The starting design was a 115-residue nanobody modelled against a nucleoside deaminase from Actinomycetes, with its CDR loops and part of its framework resting on a patch of target helices and loops. All structures, and every verdict on whether a swap strengthened, weakened or preserved binding, were computed rather than measured.

Target sequence: MTDPARTDEYFLGLASEQARIGWEEGGVPIGAALVHDGEVLAVGRNRRVQMDSAIRHGETDCIERAGRLPAAVYRKSVLYTTLSPCFMCAGTALLYEIPRIVIGENRSFEMSESLLREHVNGQVDVPAGGQVKVPGPC

Starting nanobody: EVQLVESGGGLVQAGESLRLSCAASGSLLGYYELGWYRQPPGKQREGVAAILRGGRLLYAESVKGRFAISKANAKNTVYLQMNSLRPEDTAVYYCKVFRDYIEYWGQGTQVTVSS

Computed backbone of the complex, before any changes:
């Protein structure tokens, strides 16, 4: 039985916190979380600037931090990302057969969602409004 | 291709205010991030304030409550109101907009806060 406080919005919030951390570090504000059975396996953030890296997007950073997990774990996981994934990140999710991807925002960037819907088993969700609220001092 | 021009920097005393402006050569609509970054002397560039698409605001912990970011879409301009300035706010301030994994940066404006 799923904990009601652990919704898609909650997990997108974890990705958004990583986005905020990366942004404060001087990078772009994009984050991700990998979740299995309501448990967070890893969080990650775009580190292209911080690490001078061509490939450390939020999703790929997150999966790298999750490590070499059994294929069965990836196949029952949900990947949360604050921004719609590029082809590189989508390809990584497809390789590990991650069945569900939840996207915070896809209006300022969209590349791979039709590819994901065709080849992943096969759920791409963009919550209403396309945004994740992050608690703050305002 | 958008061009960004910052203005409003200068020398001020601690406790005073400045307002920075970033004039864009085109529409601000559709960008994932509209923001201000700064590079203090001898340090790496750091985020100061940002407006994300949908209106979410980000502030560095060191500036919360003192700085306010805003925009005027009709003028294609992003603003940074900096109140209660401190010597550690001394930096070159850069405007940035981000879309499609492309970052567009202004050339920077110097802000110097003397004690």
């Amino acid at each position: 039985m799923t904990d009601p406080a652990r919704t898609d919005e909650y997990f997108l919030g974890l990705a958004s916190e990583q986005a905020r951390i990366g942004w404060e570090e001087g990078g772009v504000p994009i984050g991700a979380a990998l979740v299995h059975d309501g448990e967070v396996l890893a969080v990650g953030r775009n580190r292209r600037v911080q690490m001078d890296s061509a490939i450390r997007h939020g999703e790929t950073d997150c999966i790298e931090r999750a490590g070499r997990l059994p294929a069965a774990v990836y196949r029952k996981s949900v990947l949360y990302t604050t921004l719609s994934p590029c082809f590189m990140c989508a390809g990584t999710a497809l390789l590990y057969e991650i069945p569900r991807i939840v996207i915070g925002e896809n209006r300022s960037f969209e590349m791979s969602e039709s590819l994901l819907r065709e080849h992943v088993n096969g759920q791409v969700d963009v919550p209403a409004g396309g945004q994740v609220k992050v608690p703050g001092p305002c | 291709e958008v061009q960004l021009v910052e203005s409003g920097g200068g020398l001020v005393q601690a406790g005073e205010s400045l307002r920075l402006s970033c004039a864009a050569s085109g529409s601000l609509l559709g960008y994932y991030e509209l923001g201000w970054y700064r590079q203090p002397p001898g340090k790496q560039r750091e985020g100061v304030a940002a407006i994300l698409r949908g209106g979410r605001l980000l502030y560095a912990e060191s500036v919360k409550g003192r700085f306010a970011i805003s925009k005027a879409n009709a003028k294609n301009t992003v603003y940074l109101q900096m109140n209660s300035l401190r010597p550690e706010d001394t930096a070159v301030y850069y405007c940035k907009v981000f879309r499609d994994y492309i970052e567009y940066w202004g050339q920077g404006t110097q802000v110097t806060v003397s004690s």

Residues were numbered sequentially along each chain, without an antibody numbering scheme. In the binder's CDR1, Tyr32 hydrogen-bonded to the backbone of target Pro29 and lay against Pro29, Ile30, Leu83, Glu105 and Ser108. Target Trp23 formed hydrogen bonds with binder Glu33 and framework Tyr37, while Ala50 and Leu58 of CDR2 leaned on it. Binder Arg53 made a salt bridge with target Glu105. From CDR3, Phe98 covered target Val28 and Ile30, and Tyr101 met target Ile30, His57 and Phe109.

Candidate 1 changed binder tyrosine 32 to lysine, glutamate 33 to isoleucine and tyrosine 59 to leucine. It was disfavored by the calculation relative to the start, and its position on the target was uncertain. Lysine lacked the ring that had covered target Pro29 and Ile30, and isoleucine could not replace the hydrogen bond to Trp23. Either loss may have mattered, although the effects of the three swaps could not be separated.

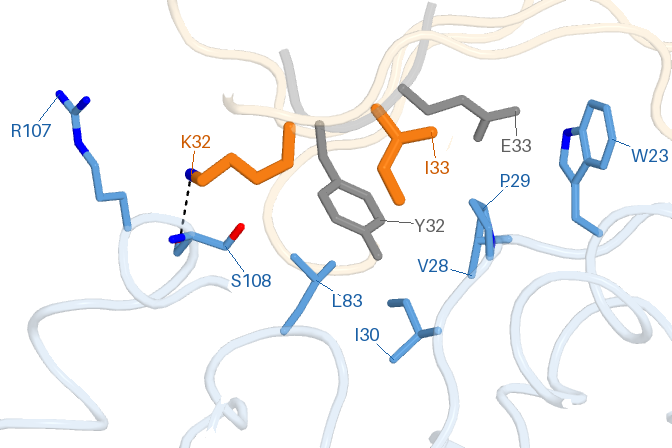
Tyrosine 32 to lysine and glutamate 33 to isoleucine near target Trp23, Pro29 and Ile30, with old side chains gray, new ones orange and target residues blue. The close-ups each come from a single predicted structure, whose polar contacts are dashed; the discussion ignores those that don't recur across predictions.

Candidate 2 combined glutamate 33 to lysine, phenylalanine 98 to valine and tyrosine 101 to valine. The predicted effect was negative, and no reliable arrangement emerged. The swaps reversed a charge beside target Trp23 and shrank the CDR3 side chains that had covered target Ile30. Valine, though hydrophobic, may have been too short to stand in for those rings.

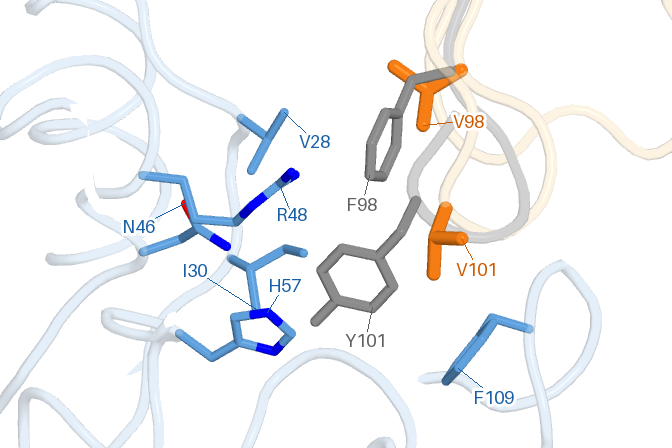
Tyrosine 101 to valine and phenylalanine 98 to valine, overlaid on the earlier pose near target Val28, Ile30 and His57.

In candidate 3, phenylalanine 98 went to tyrosine, aspartate 100 to leucine and tyrosine 101 to leucine. It was inferior by the score. The original residues had spanned target Val28, Ile30, His57 and Phe109, but their replacements could not be placed with confidence. Losing the ring at 101 or bringing a hydroxyl to a nonpolar patch were both possible causes.

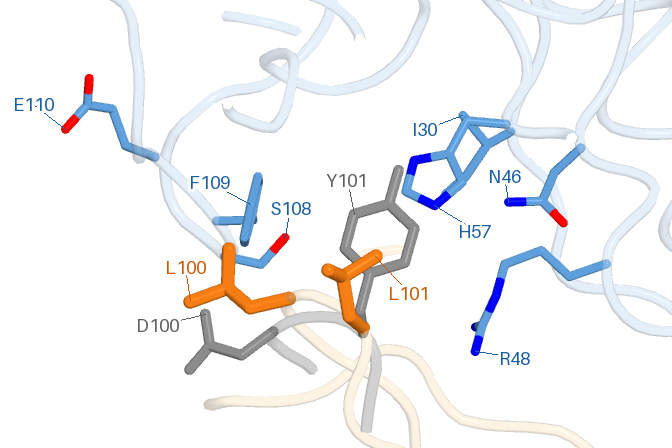
Tyrosine 101 to leucine and aspartate 100 to leucine, overlaid on the earlier pose near target Ile30, His57 and Phe109.

Candidate 4 made a single swap, leucine 58 to tryptophan, which the calculation disfavored. Leucine had rested against target Arg20 and Trp23. The larger indole offered more surface, but in this sequence the complex had no dependable geometry, so contacts could not explain the result.

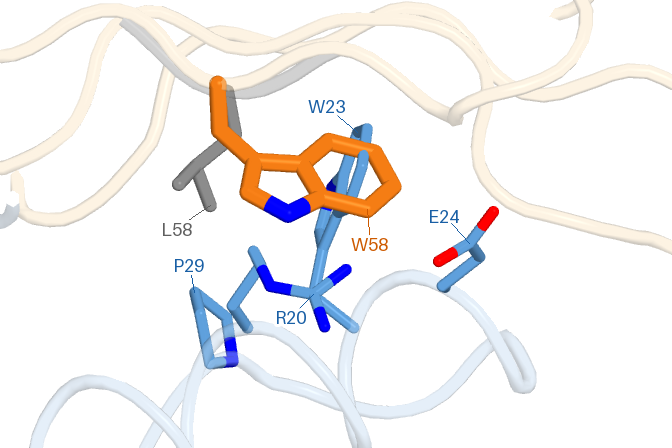
Leucine 58 to tryptophan, overlaid on the earlier pose beside target Arg20 and Trp23.

For candidate 5, glycine 30 to asparagine, the predicted effect was negative. This CDR1 glycine had only grazed target Ser108, and the variant's placement was unclear. So slight a contact offered no explanation.

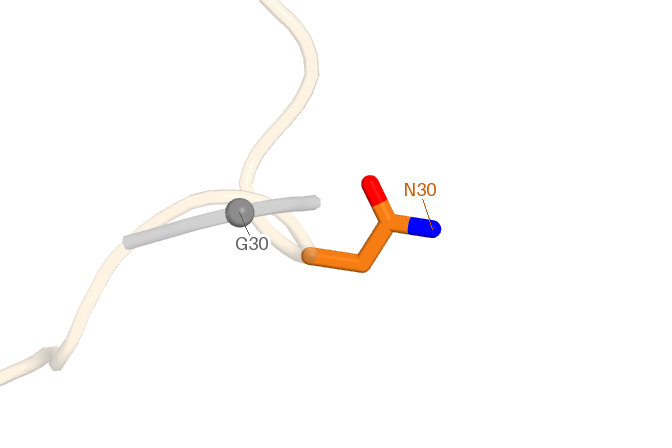
Glycine 30 to asparagine, overlaid on the earlier pose, with no target residue near enough to draw.

Candidate 6 took leucine 52 to tyrosine, glycine 54 to leucine and leucine 58 to glutamine, all in CDR2. It scored as inferior and did not settle convincingly on the target. Binder Leu52 had contacted target Pro29, and Leu58 had contacted Arg20 and Trp23. Added bulk in the loop or a polar amide beside Trp23 might have disturbed that fit.

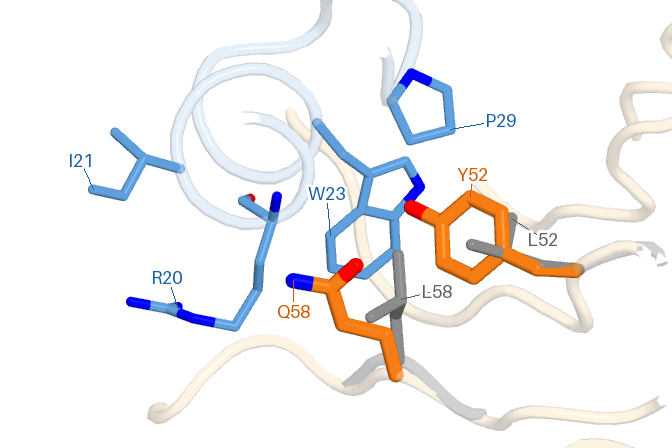
Leucine 58 to glutamine and leucine 52 to tyrosine, overlaid on the earlier pose near target Arg20, Trp23 and Pro29.

Candidate 7, leucine 58 to isoleucine, was disfavored by the calculation, leaving the start as the running best. Isoleucine matched leucine in size but branched closer to the backbone. Shape may therefore have mattered against target Arg20 and Trp23, though the model was too uncertain to show how.

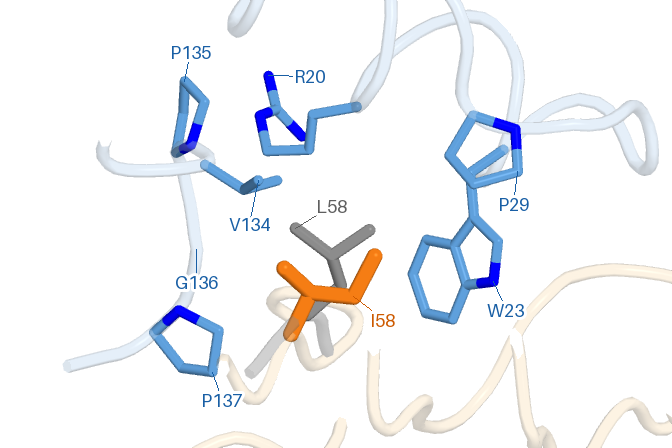
Leucine 58 to isoleucine near target Arg20, Trp23 and Pro29.

Candidate 8, arginine 53 to serine, was favored by the calculation and became the running best. Arginine had stretched along target Glu105, Arg107 and Ser108. Serine stayed in contact with Glu105, exchanging the salt bridge for a hydrogen bond, while binder Arg56 lost its contact with target Val134. A short, neutral donor may have satisfied the glutamate without holding a positive charge near target Arg107.

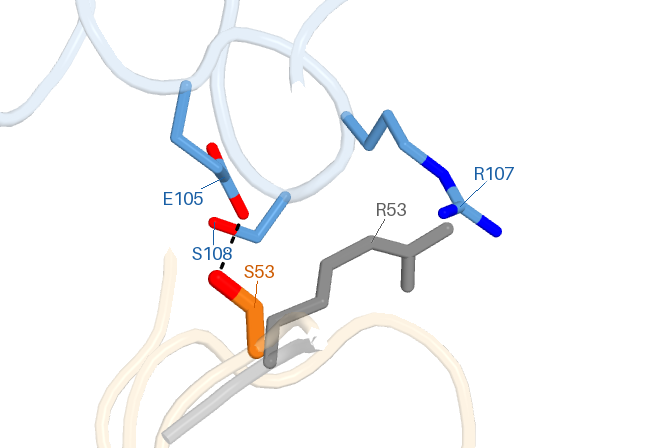
Arginine 53 to serine beside target Glu105, Arg107 and Ser108.

With Ser53 carried forward, candidate 9 changed tyrosine 31 to asparagine. The predicted effect was strongly negative. Binder Tyr31 had merely brushed target Ser108, yet without it the nanobody could not be positioned reliably. Direct contacts did not account for this; the ring perhaps helped to shape CDR1.

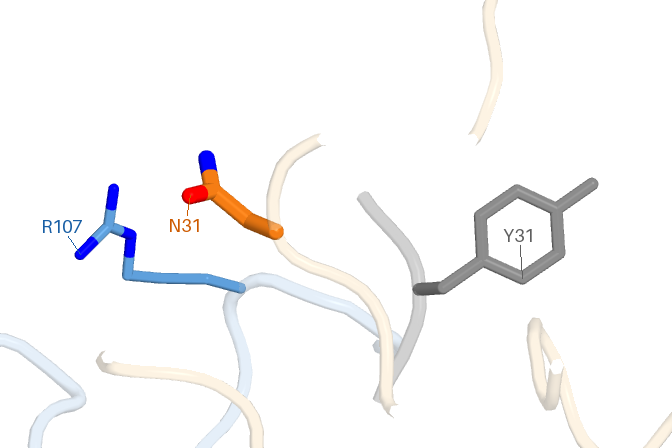
Tyrosine 31 to asparagine, overlaid on the earlier pose near target Arg107.

Candidate 10 swapped tyrosine 101 to threonine and was far inferior by the score. Tyrosine had reached across target Ile30, His57 and Phe109, whereas the variant gave no trustworthy complex. Threonine retained a hydroxyl but little of the reach or flat surface, which suggested that the ring was important.

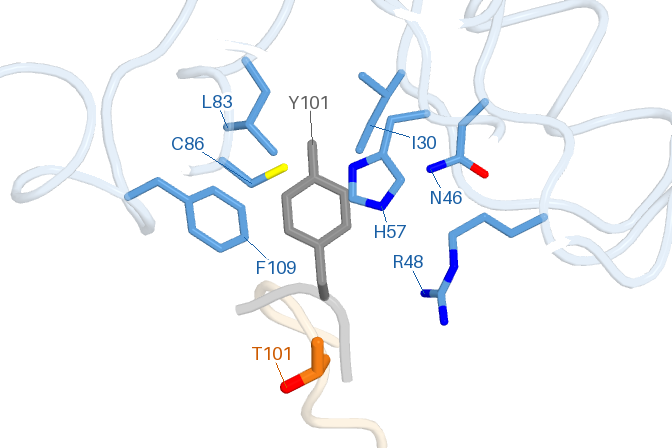
Tyrosine 101 to threonine near target Ile30, His57 and Phe109.

Candidate 11 changed tyrosine 101 to phenylalanine, and the calculation disfavored it. The ring kept its contacts with target Ile30, His57 and Phe109 and added Cys86. The penalty was smaller than for threonine, consistent with a need for an aromatic group. The hydroxyl apparently contributed too, although the contacts did not reveal how.

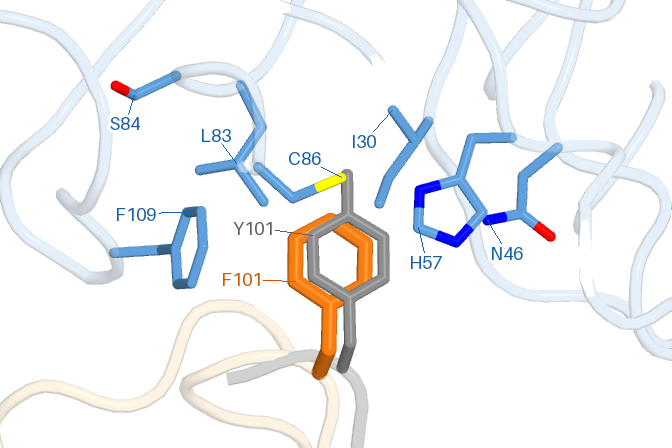
Tyrosine 101 to phenylalanine among target Ile30, His57, Cys86 and Phe109.

Candidate 12 combined leucine 29 to tyrosine, glycine 30 to asparagine and leucine 58 to tryptophan. It was superior by the score, and all three swaps entered the running best. Binder Tyr29 made no stable target contact, and Asn30 only skimmed target Arg107 and Ser108. Where Leu58 had by then rested on target Trp23 alone, Trp58 spread over Ala19, Arg20, Trp23 and Pro29. Elsewhere, the backbone of binder Tyr59 gained a hydrogen bond to target Arg20, Tyr101 reached target Leu83, and Asp100 drew back from target Phe109.

The broad indole was a plausible contributor, but it could not be given the credit. Both Trp58 and Asn30 had been disfavored singly in the starting sequence, so their value may have depended on each other, on Tyr29 or on Ser53.

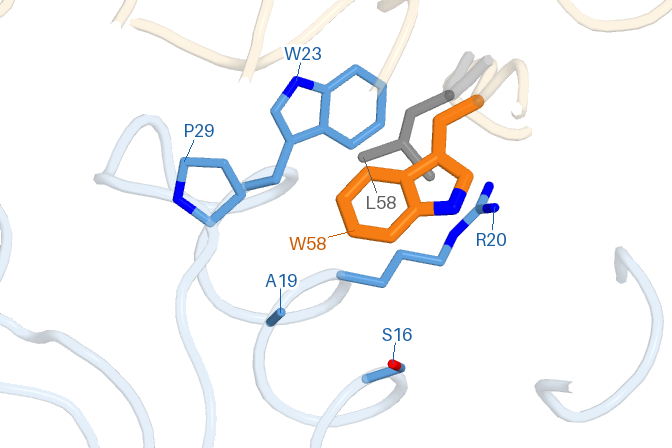
Leucine 58 to tryptophan beside target Ala19, Arg20, Trp23 and Pro29.

Candidate 13, serine 53 to lysine, was heavily disfavored. Serine had hydrogen-bonded to target Glu105, and the lysine variant had no well-defined placement. Lysine could in principle have paired with that glutamate, but like arginine it scored below serine, suggesting that a long, positive side chain was poorly suited to a site next to target Arg107.

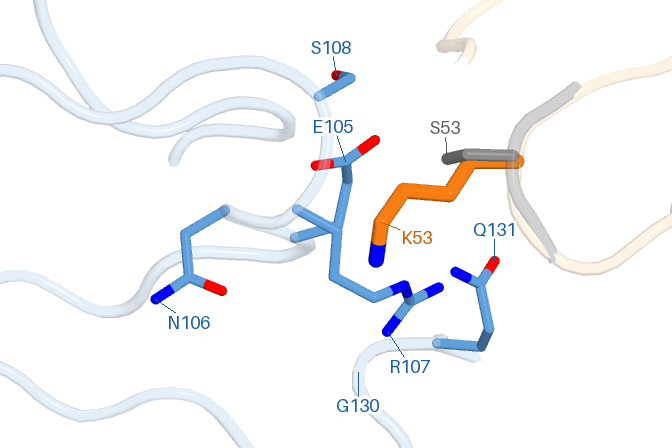
Serine 53 to lysine, overlaid on the earlier pose near target Glu105, Arg107 and Ser108.

In candidate 14, asparagine 30 went to tyrosine, with a large negative predicted effect. Asparagine had lightly touched target Arg107 and Ser108, and tyrosine grazed only Arg107. The bulky ring gained no real packing, but that small change in contacts left the size of the penalty unexplained.

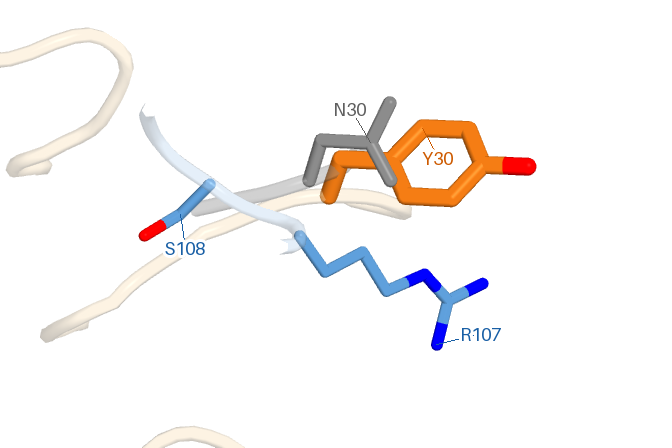
Asparagine 30 to tyrosine near target Arg107 and Ser108.

Candidate 15 swapped lysine 96 to valine. The predicted effect was positive, making this the running best. Lysine had sat at the fringe of target Gly27, Val28 and Pro29. Valine made no lasting target contact, but binder Glu103 gained a salt bridge with target Arg48. Removing the lysine may have freed that glutamate, or spared a charge from lying beside a nonpolar loop.

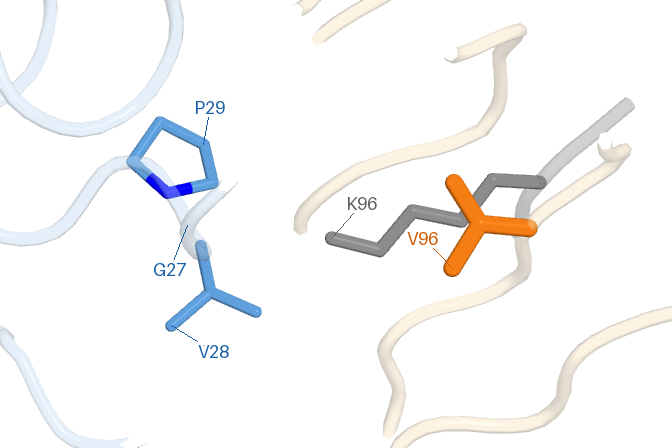
Lysine 96 to valine near target Gly27, Val28 and Pro29.

Candidate 16, aspartate 100 to asparagine, was about level by the score and was not carried forward. Aspartate had made only glancing contact with target Ser108 and Phe109. Asparagine formed a backbone-to-backbone hydrogen bond with Ser108, yet neither that bond nor the loss of charge produced a clear net benefit.

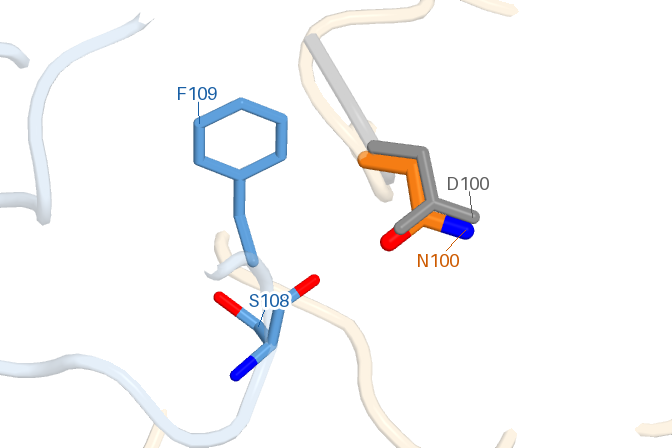
Aspartate 100 to asparagine beside target Ser108 and Phe109.

Candidate 17 changed alanine 50 to proline and proved far inferior by the score. Proline still lay against target Trp23, but the hydrogen bonds from binder Glu33 to Trp23 and from the Tyr59 backbone to target Arg20 disappeared. With its rigid ring and no backbone amide hydrogen, proline may have distorted the strand and shifted its neighbors.

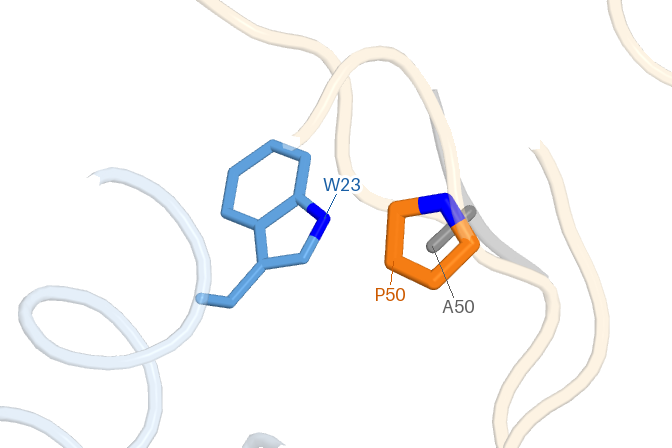
Alanine 50 to proline beside target Trp23.

Candidate 18 brought together asparagine 30 to methionine, tyrosine 32 to asparagine and phenylalanine 98 to tyrosine. The calculation strongly disfavored it and left its orientation unresolved. Binder Tyr32 had hydrogen-bonded to target Thr82 and the Pro29 backbone while nestling among Pro29, Ile30, Leu83 and Glu105. Asparagine seemed too small for that role, though the swaps at 30 and 98 could also have contributed.

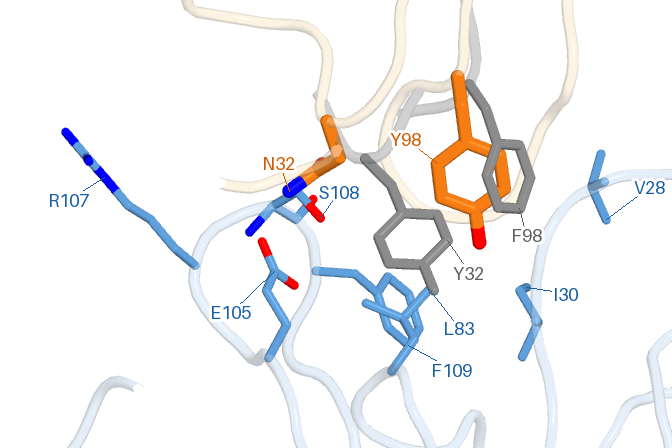
Tyrosine 32 to asparagine and phenylalanine 98 to tyrosine, overlaid on the earlier pose near target Val28, Ile30, Leu83 and Glu105.

The overall best was candidate 15, which differed from the start by Tyr29, Asn30, Ser53, Trp58 and Val96. It was far superior to the start by the score, and its interface was predicted with moderate confidence.

Final nanobody: EVQLVESGGGLVQAGESLRLSCAASGSLYNYYELGWYRQPPGKQREGVAAILSGGRLWYAESVKGRFAISKANAKNTVYLQMNSLRPEDTAVYYCVVFRDYIEYWGQGTQVTVSS

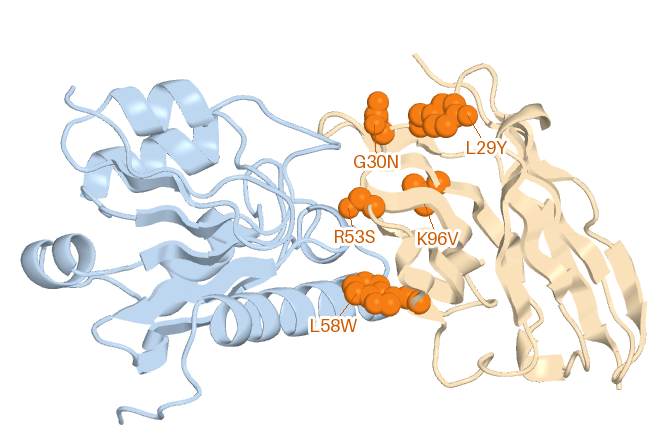
The whole final complex, with the target pale blue, the binder pale orange and the side chains that differ from the start as orange spheres.

The predictions favored a binder that covered the target's nonpolar surface with aromatic rings: Tyr32 over Pro29, Ile30 and Leu83, Phe98 over Val28 and Ile30, and Tyr101 among Ile30, His57 and Phe109. The evidence was firmest at 101, where tyrosine outscored both phenylalanine and threonine; positions 32 and 98 were changed only alongside others. Around target Trp23, the favored design used hydrogen bonds from Glu33 and the Gly47 backbone, with packing from Tyr37, a small Ala50 and Trp58, the last favored only in combination. Framework Tyr37 and Arg45 also hydrogen-bonded to the target backbone at Gly27 and Gly26, respectively.

Near the charged parts of the site, the predictions preferred a small, neutral serine at binder 53 facing target Glu105, and valine over lysine at 96, with Glu103 paired to target Arg48. Position 100 accepted aspartate or asparagine. They argued against long positive side chains at 53, proline at 50, tyrosine at 30, and trading the ring at 31 or 101 for a small polar side chain.